A tryptophan in the first helix of the bacterial flagellar protein FliT helps form a hydrophobic patch at one end of a long, mostly helical binding site. The binder here is a 90-residue minibinder built on three helices. All structures and binding effects are model predictions, and experiments might show something different.

Target sequence: MAEHTAEAVLNLLKSWREAICTQVKALQEGNIETLEGFMQQSSKIQLHLQEIFKTSPRVLRDRQIAGLLRELHQDQGSIIEYLKGQTDELAREIATLRRNRTSLGGYKKKKDPSPRFMSKRT

Starting binder: MPFDRLSAAELSILWRFFREAFEELPGDNDYSLLLFLLILARALIRFFSSGRRSEEEIEEIYRRYYRRFRRFRDQVERQRRFWRDIFRHL

This is the structural model for those sequences.
Amino acid sequence: MAEHTAEAVLNLLKSWREAICTQVKALQEGNIETLEGFMQQSSKIQLHLQEIFKTSPRVLRDRQIAGLLRELHQDQGSIIEYLKGQTDELAREIATLRRNRTSLGGYKKKKDPSPRFMSKRT
Amino acid sequence: MPFDRLSAAELSILWRFFREAFEELPGDNDYSLLLFLLILARALIRFFSSGRRSEEEIEEIYRRYYRRFRRFRDQVERQRRFWRDIFRHL
């Protein structure tokens, strides 16, 4: 039972790593339709892992599983941090272009003269 | 730059999408959700750059991607909570 549970978790974690890599590729290519499918796959793996960890929490003491979880989390963090930097630059460009070009009246609302998702000092 | 070719209408739609997404967030620093928002914005810009200019099509695209953003936000929030809980045990 414990060996089967640990093996199942390892297989799910490997599948999740593959899904994350594919999501990054889809994001880099701008393929939104494919991106949602891979995000759904990742969510299913996560929910399955949550169920296993709730039922068999001792599996988190397995060194292989703990190590792979830390590696997966670090891989996600590194990629996300890189993309956050790219995202901040894109948001800044959008705000600059919007200020420099005539806005359409339909979305020219006076209550928000500058973007708020950027820092107050952009 | 992907934004240089967009019309004022397309920029306004993109700007509205960013603003509405930010207003719906709890206001925390969930960088994963921010990355999702701007990655979707890059995909929108690529789609607009293919030459589409119909105002009706632009509004349809906005509504479709806004619904996708809301579903994606729930997934990202569950992922963030998952790692936080795991990190407490490790």

That tryptophan is target W16, and it meets F82 and W83 of binder helix 3. At the other end, the binder's N-terminal loop and helix 1 lie along the target from L90 to R101. Substitutions always refer to the binder, and each variant is built on and compared with the current lead, initially the starting design.

The first variant is R42H/R68W. R42, in helix 2, has no steady partner, while R68, in helix 3, forms a salt bridge with target E36. The pair is predicted to be neutral and is not kept. H42 grazes target L27, and W68 rests against target I32. New hydrophobic contacts, including some made by binder Y31, may offset the lost charge pair.

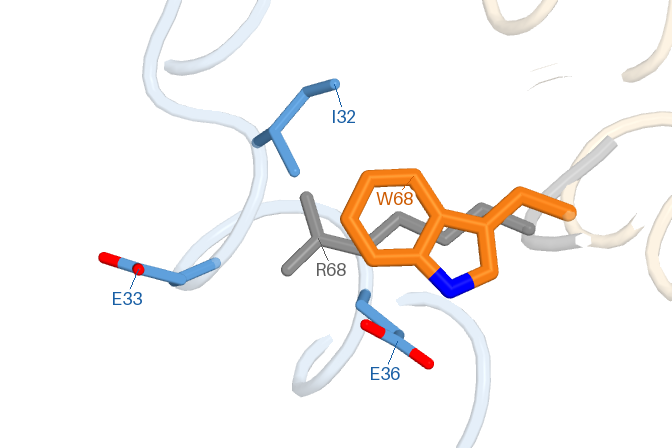
R68W is shown with target I32, E33 and E36, with the old side chain gray, the new one orange and target residues blue. Only one of the repeated predictions is pictured each time, with dashes for its possible hydrogen bonds; the discussion ignores those that don't recur across predictions.

W83H changes the helix 3 tryptophan that lies against target W16, L69, L72 and H73 and hydrogen-bonds to Q76. Predicted affinity decreases. The histidine variant cannot be placed reliably, so its contacts are unknown. A smaller, more polar ring plausibly suits this patch less well in this arrangement.

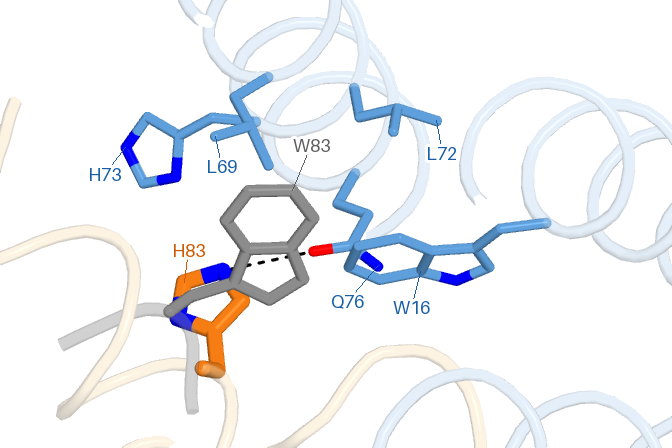
W83H is shown with target W16, L69, L72, H73 and Q76.

Next comes L34E/H89R. L34, in helix 2, only brushes target T87, and H89, at the end of helix 3, touches target L60. This variant is predicted to bind better and becomes the current lead. E34 lies against target K84 and T87, with a backbone hydrogen bond to T87. R89 keeps the L60 contact and hydrogen-bonds to the backbone of target F53. An acid beside a lysine and a long donor reaching a backbone both make chemical sense, but their contributions cannot be separated.

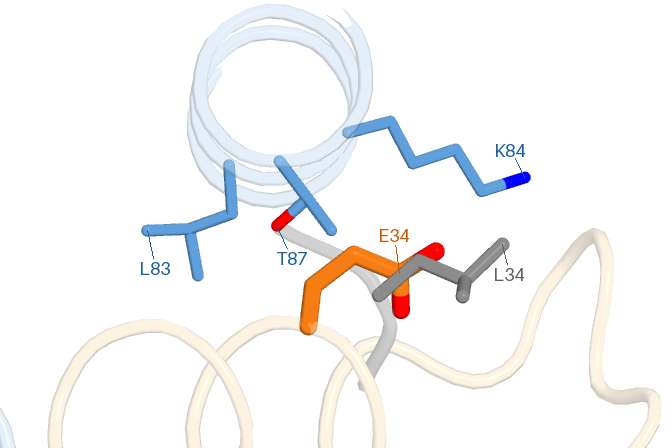
L34E is shown with target L83, K84 and T87.

W83T/R89L replaces the tryptophan in the target's W16 patch along with the arginine that reaches the target F53 backbone. Predicted affinity is about unchanged, so the lead stays. T83 only skims target Q46, and L89 still touches target L60. The binder shifts, with its R19, N29 and Y31 finding new partners. These may compensate, so the tryptophan appears dispensable in at least one other pose.

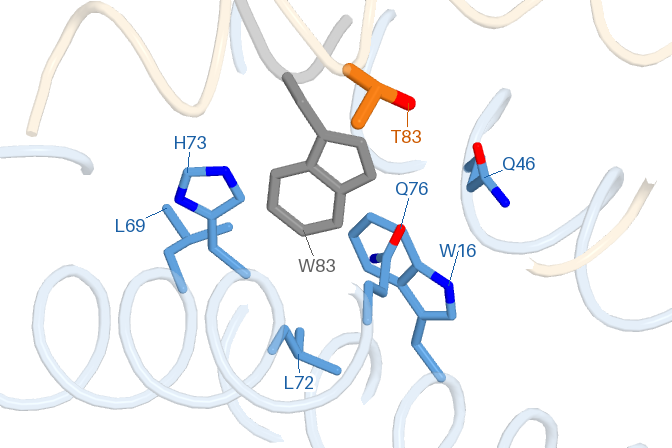
W83T is shown with target W16, Q46, L69, L72, H73 and Q76.

In helix 1, F18L alters a ring that rests on target L90 and I94. The substitution is predicted to be beneficial and is carried forward. L18 contacts target A91 instead, and binder L38 picks up target T87. The smaller hydrophobic side chain may let the helices settle together more comfortably.

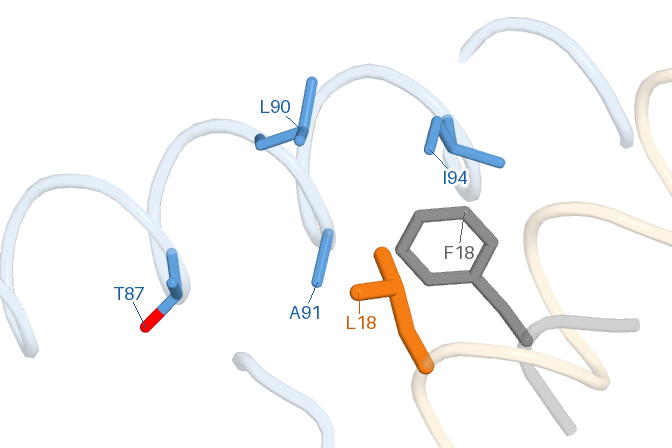
F18L is shown with target T87, L90, A91 and I94.

L6F/L90T edits both ends of the binder. L6 makes a backbone hydrogen bond to target R101, and the C-terminal L90 sits against target A66, L69 and R70. Predicted affinity decreases sharply, and the pair is dropped. F6 preserves the backbone bond, but T90 retains only a glancing contact with target L60. Losing the terminal hydrophobic anchor is the likelier cause, although neither substitution is tested alone.

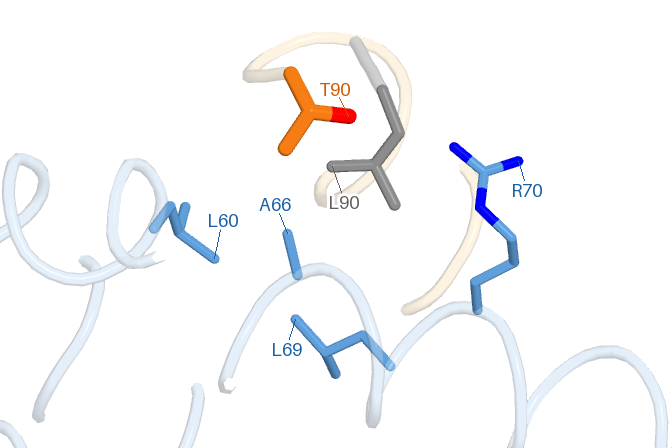
L90T is shown with target L60, A66, L69 and R70.

D30L changes a loop residue just before helix 2 that lightly touches target I80. The variant is predicted to bind far worse. L30 has no steady partner, and the pose moves. So slight a contact does not explain the loss. Aspartate often stabilizes turns and helix starts, and it may be doing that here.

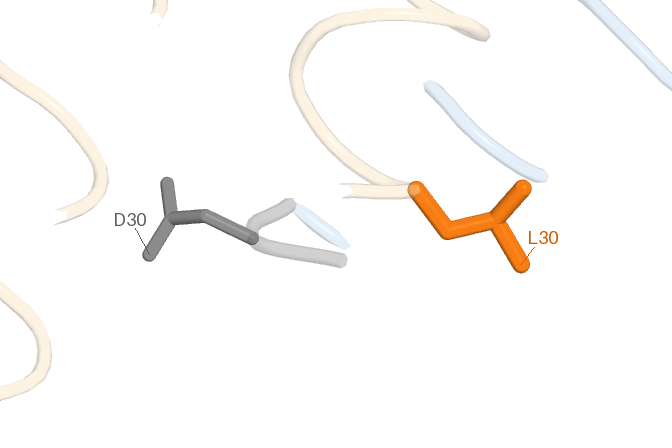
D30L is shown with the old binder laid onto the new pose and no target residue close enough to draw.

F22H swaps a helix 1 ring that contacts target T87 for a more polar one. It is predicted to be neutral and is left out. H22 makes no lasting contact, and binder Y31 loses target L83, which suggests that neither contact contributes much at this stage.

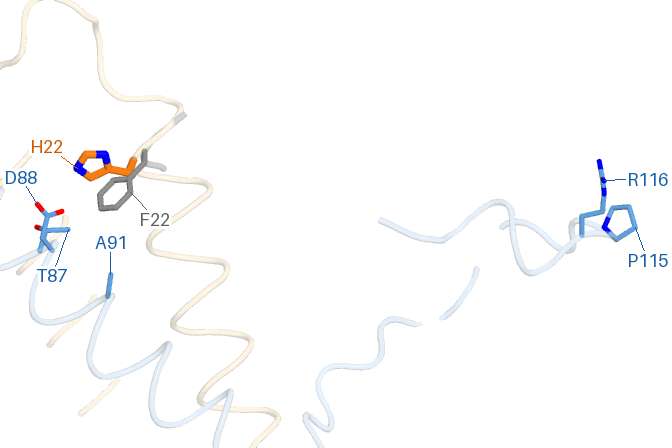
F22H is shown with target T87, D88, A91, P115 and R116.

R42I replaces the helix 2 arginine, which in the current lead lies against target I32. Predicted affinity falls steeply. I42 finds no stable partner, and the binder shifts. Since histidine was tolerated here alongside R68W, charge alone is an unlikely explanation. A branched, purely hydrophobic residue may fit this spot poorly.

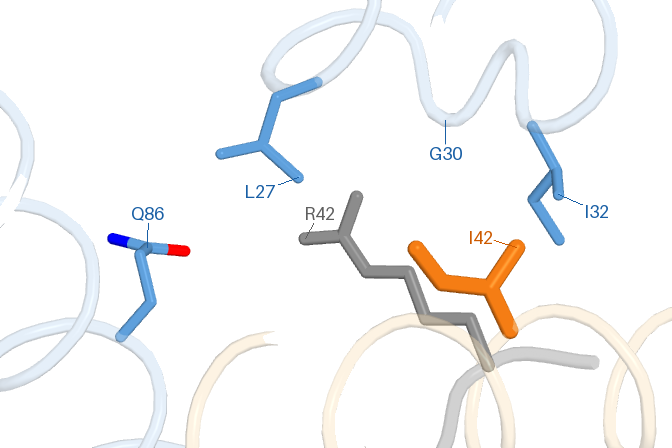
R42I is shown with target L27, G30, I32 and Q86.

In F3N/A41F, the N-terminal loop's F3 starts out covering target L90, E93 and L97, while A41 of helix 2 just reaches target L90. The variant scores far below the lead in predicted binding. N3 disengages, F41 presses on target L90, and the shifted binder loses the backbone bond from its L6 to target R101. Stripping the loop of a hydrophobic anchor could be responsible, as could crowding by the new ring.

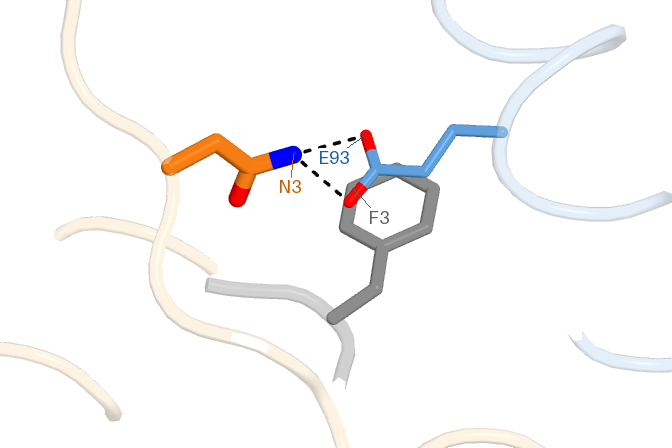
F3N is shown with target E93, with the old binder laid onto the new pose.

L35S/I86L follows. Binder L35, in helix 2, nestles among target Q23, L27, L35, M39 and L83, and I86, in helix 3, touches target L60. The combination is predicted to be deleterious. S35 hydrogen-bonds to target T87 and the L83 backbone, while L86 adds target F53 and L69. The pose moves, again breaking the L6 bond to target R101. Serine's hydrogen bonds probably fail to repay the loss of a well-buried leucine, though the pairing leaves this uncertain.

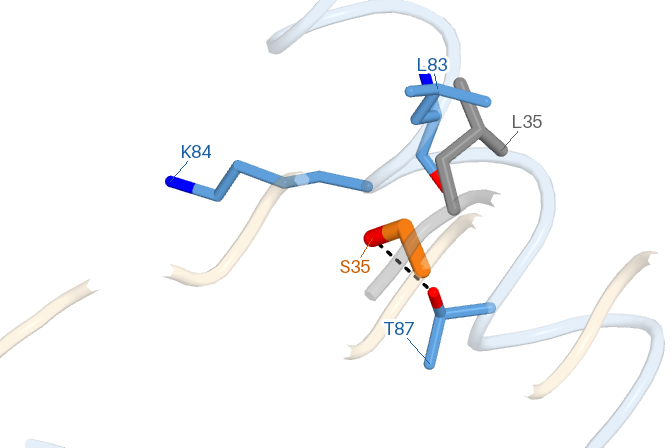
L35S is shown with target L83, K84 and T87, with the old binder laid onto the new pose.

L11Q/F22E makes two helix 1 positions polar. L11 lies along target L97, R98 and R101, and F22 touches target T87. This variant is predicted to bind worse. Q11 loses its partners, E22 meets target P115, and the binder moves, giving up the L6 bond to target R101. Because position 22 tolerated histidine, L11Q is the stronger suspect, but glutamate could carry its own cost.

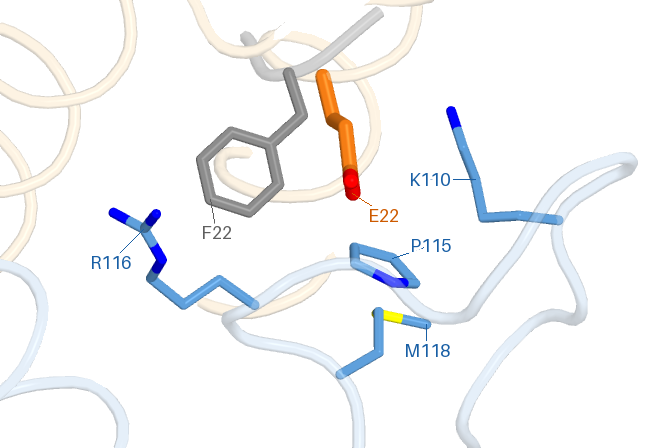
F22E is shown with target K110, P115, R116 and M118, with the old binder laid onto the new pose.

F72S shrinks a helix 3 residue that leans on target M39. Predicted affinity decreases, and the lead is unchanged. S72 still touches M39, so the contacts offer little explanation, though serine covers less surface and is a poor helix former.

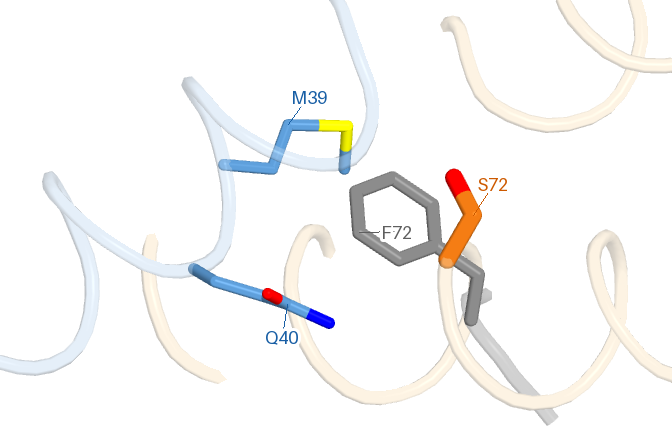
F72S is shown with target M39 and Q40.

F72Q puts a longer polar side chain in place of the same ring beside target M39. Predicted affinity increases, making this the current lead. Q72 also touches M39, with no other contact change to account for the gain. Evidently the model does not require a ring here. Glutamine may offer reach and helix propensity that serine lacks, with a tip better suited to polar surroundings than phenylalanine's.

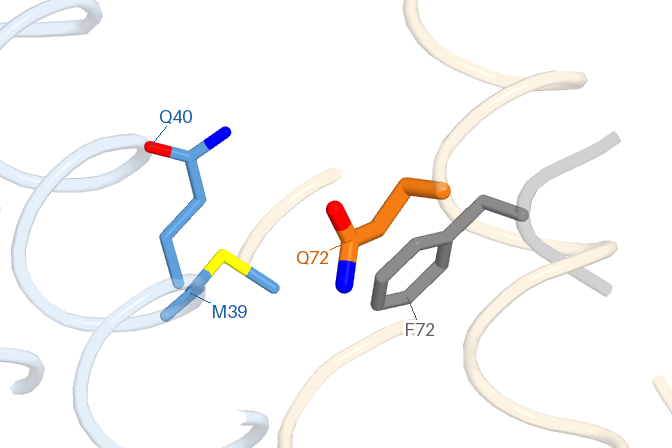
F72Q is shown with target M39 and Q40.

With F3L/R42Q, the outgoing F3 spans target L90, E93, I94 and L97, and R42 now only grazes target Q86. The variant scores above the lead in predicted binding, and both substitutions are kept. L3 holds all those partners except L97, Q42 meets target I32, and binder N29 gains a hydrogen bond to target K84. Leucine preserves the hydrophobic character that asparagine removed, and glutamine is flexible and polar where isoleucine was not. Either or both could supply the gain.

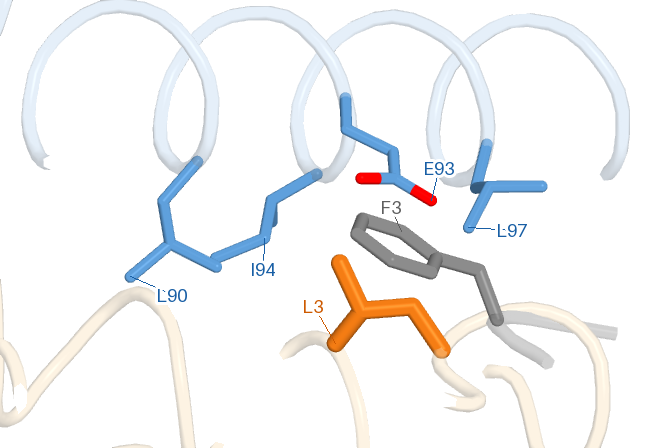
F3L is shown with target L90, E93, I94 and L97.

S32D adds a charge at a helix 2 position with no steady partner. It is predicted to be neutral and is not adopted. D32 hydrogen-bonds to target Q46, but binder I39 and Q75 lose contacts with target E33 and S43, respectively, so the changes may cancel.

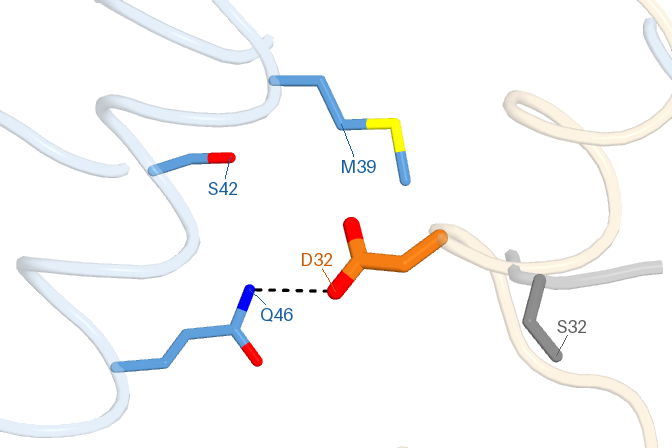
S32D is shown with target M39, S42 and Q46, with the old binder laid onto the new pose.

The best design overall carries F3L/F18L/L34E/R42Q/F72Q/H89R. It is predicted to bind far better than the starting design, and its interface is modelled with confidence.

Final binder: MPLDRLSAAELSILWRFLREAFEELPGDNDYSLELFLLILAQALIRFFSSGRRSEEEIEEIYRRYYRRFRRQRDQVERQRRFWRDIFRRL

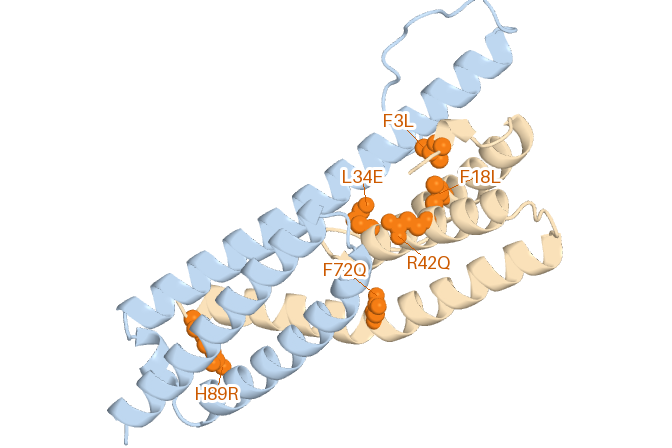
The final complex is shown with the target pale blue, the binder pale orange and side chains that differ from the start as orange spheres.

Against FliT, the predictions favor hydrophobic anchors spread along the site. Binder F82, W83, I86 and L90 cover the target region around W16, F53, L60 and L69. In the middle, binder Y31, L35 and L38 meet the surface around target I32, L35, I80 and T87. Binder L3, L11, L14 and W15 follow the helix bearing target I94 and L97, while the loop backbone holds target R101. At binder position 18, leucine is preferred to phenylalanine.

Between these anchors, the predictions favor longer polar side chains: glutamine at 72 beside target M39 and E36 and, on evidence from paired substitutions, glutamate at 34, glutamine at 42 and arginine at 89. They argue against leucine at 30, isoleucine at 42, serine at 72 and histidine at 83. Less directly, they discourage polar replacements at binder positions 3, 11, 35 and 90. Every variant that loses the L6 backbone bond to target R101 also shifts pose and is predicted to bind worse, so an added hydrogen bond or ring contact looks worthwhile only if the existing anchors stay in place.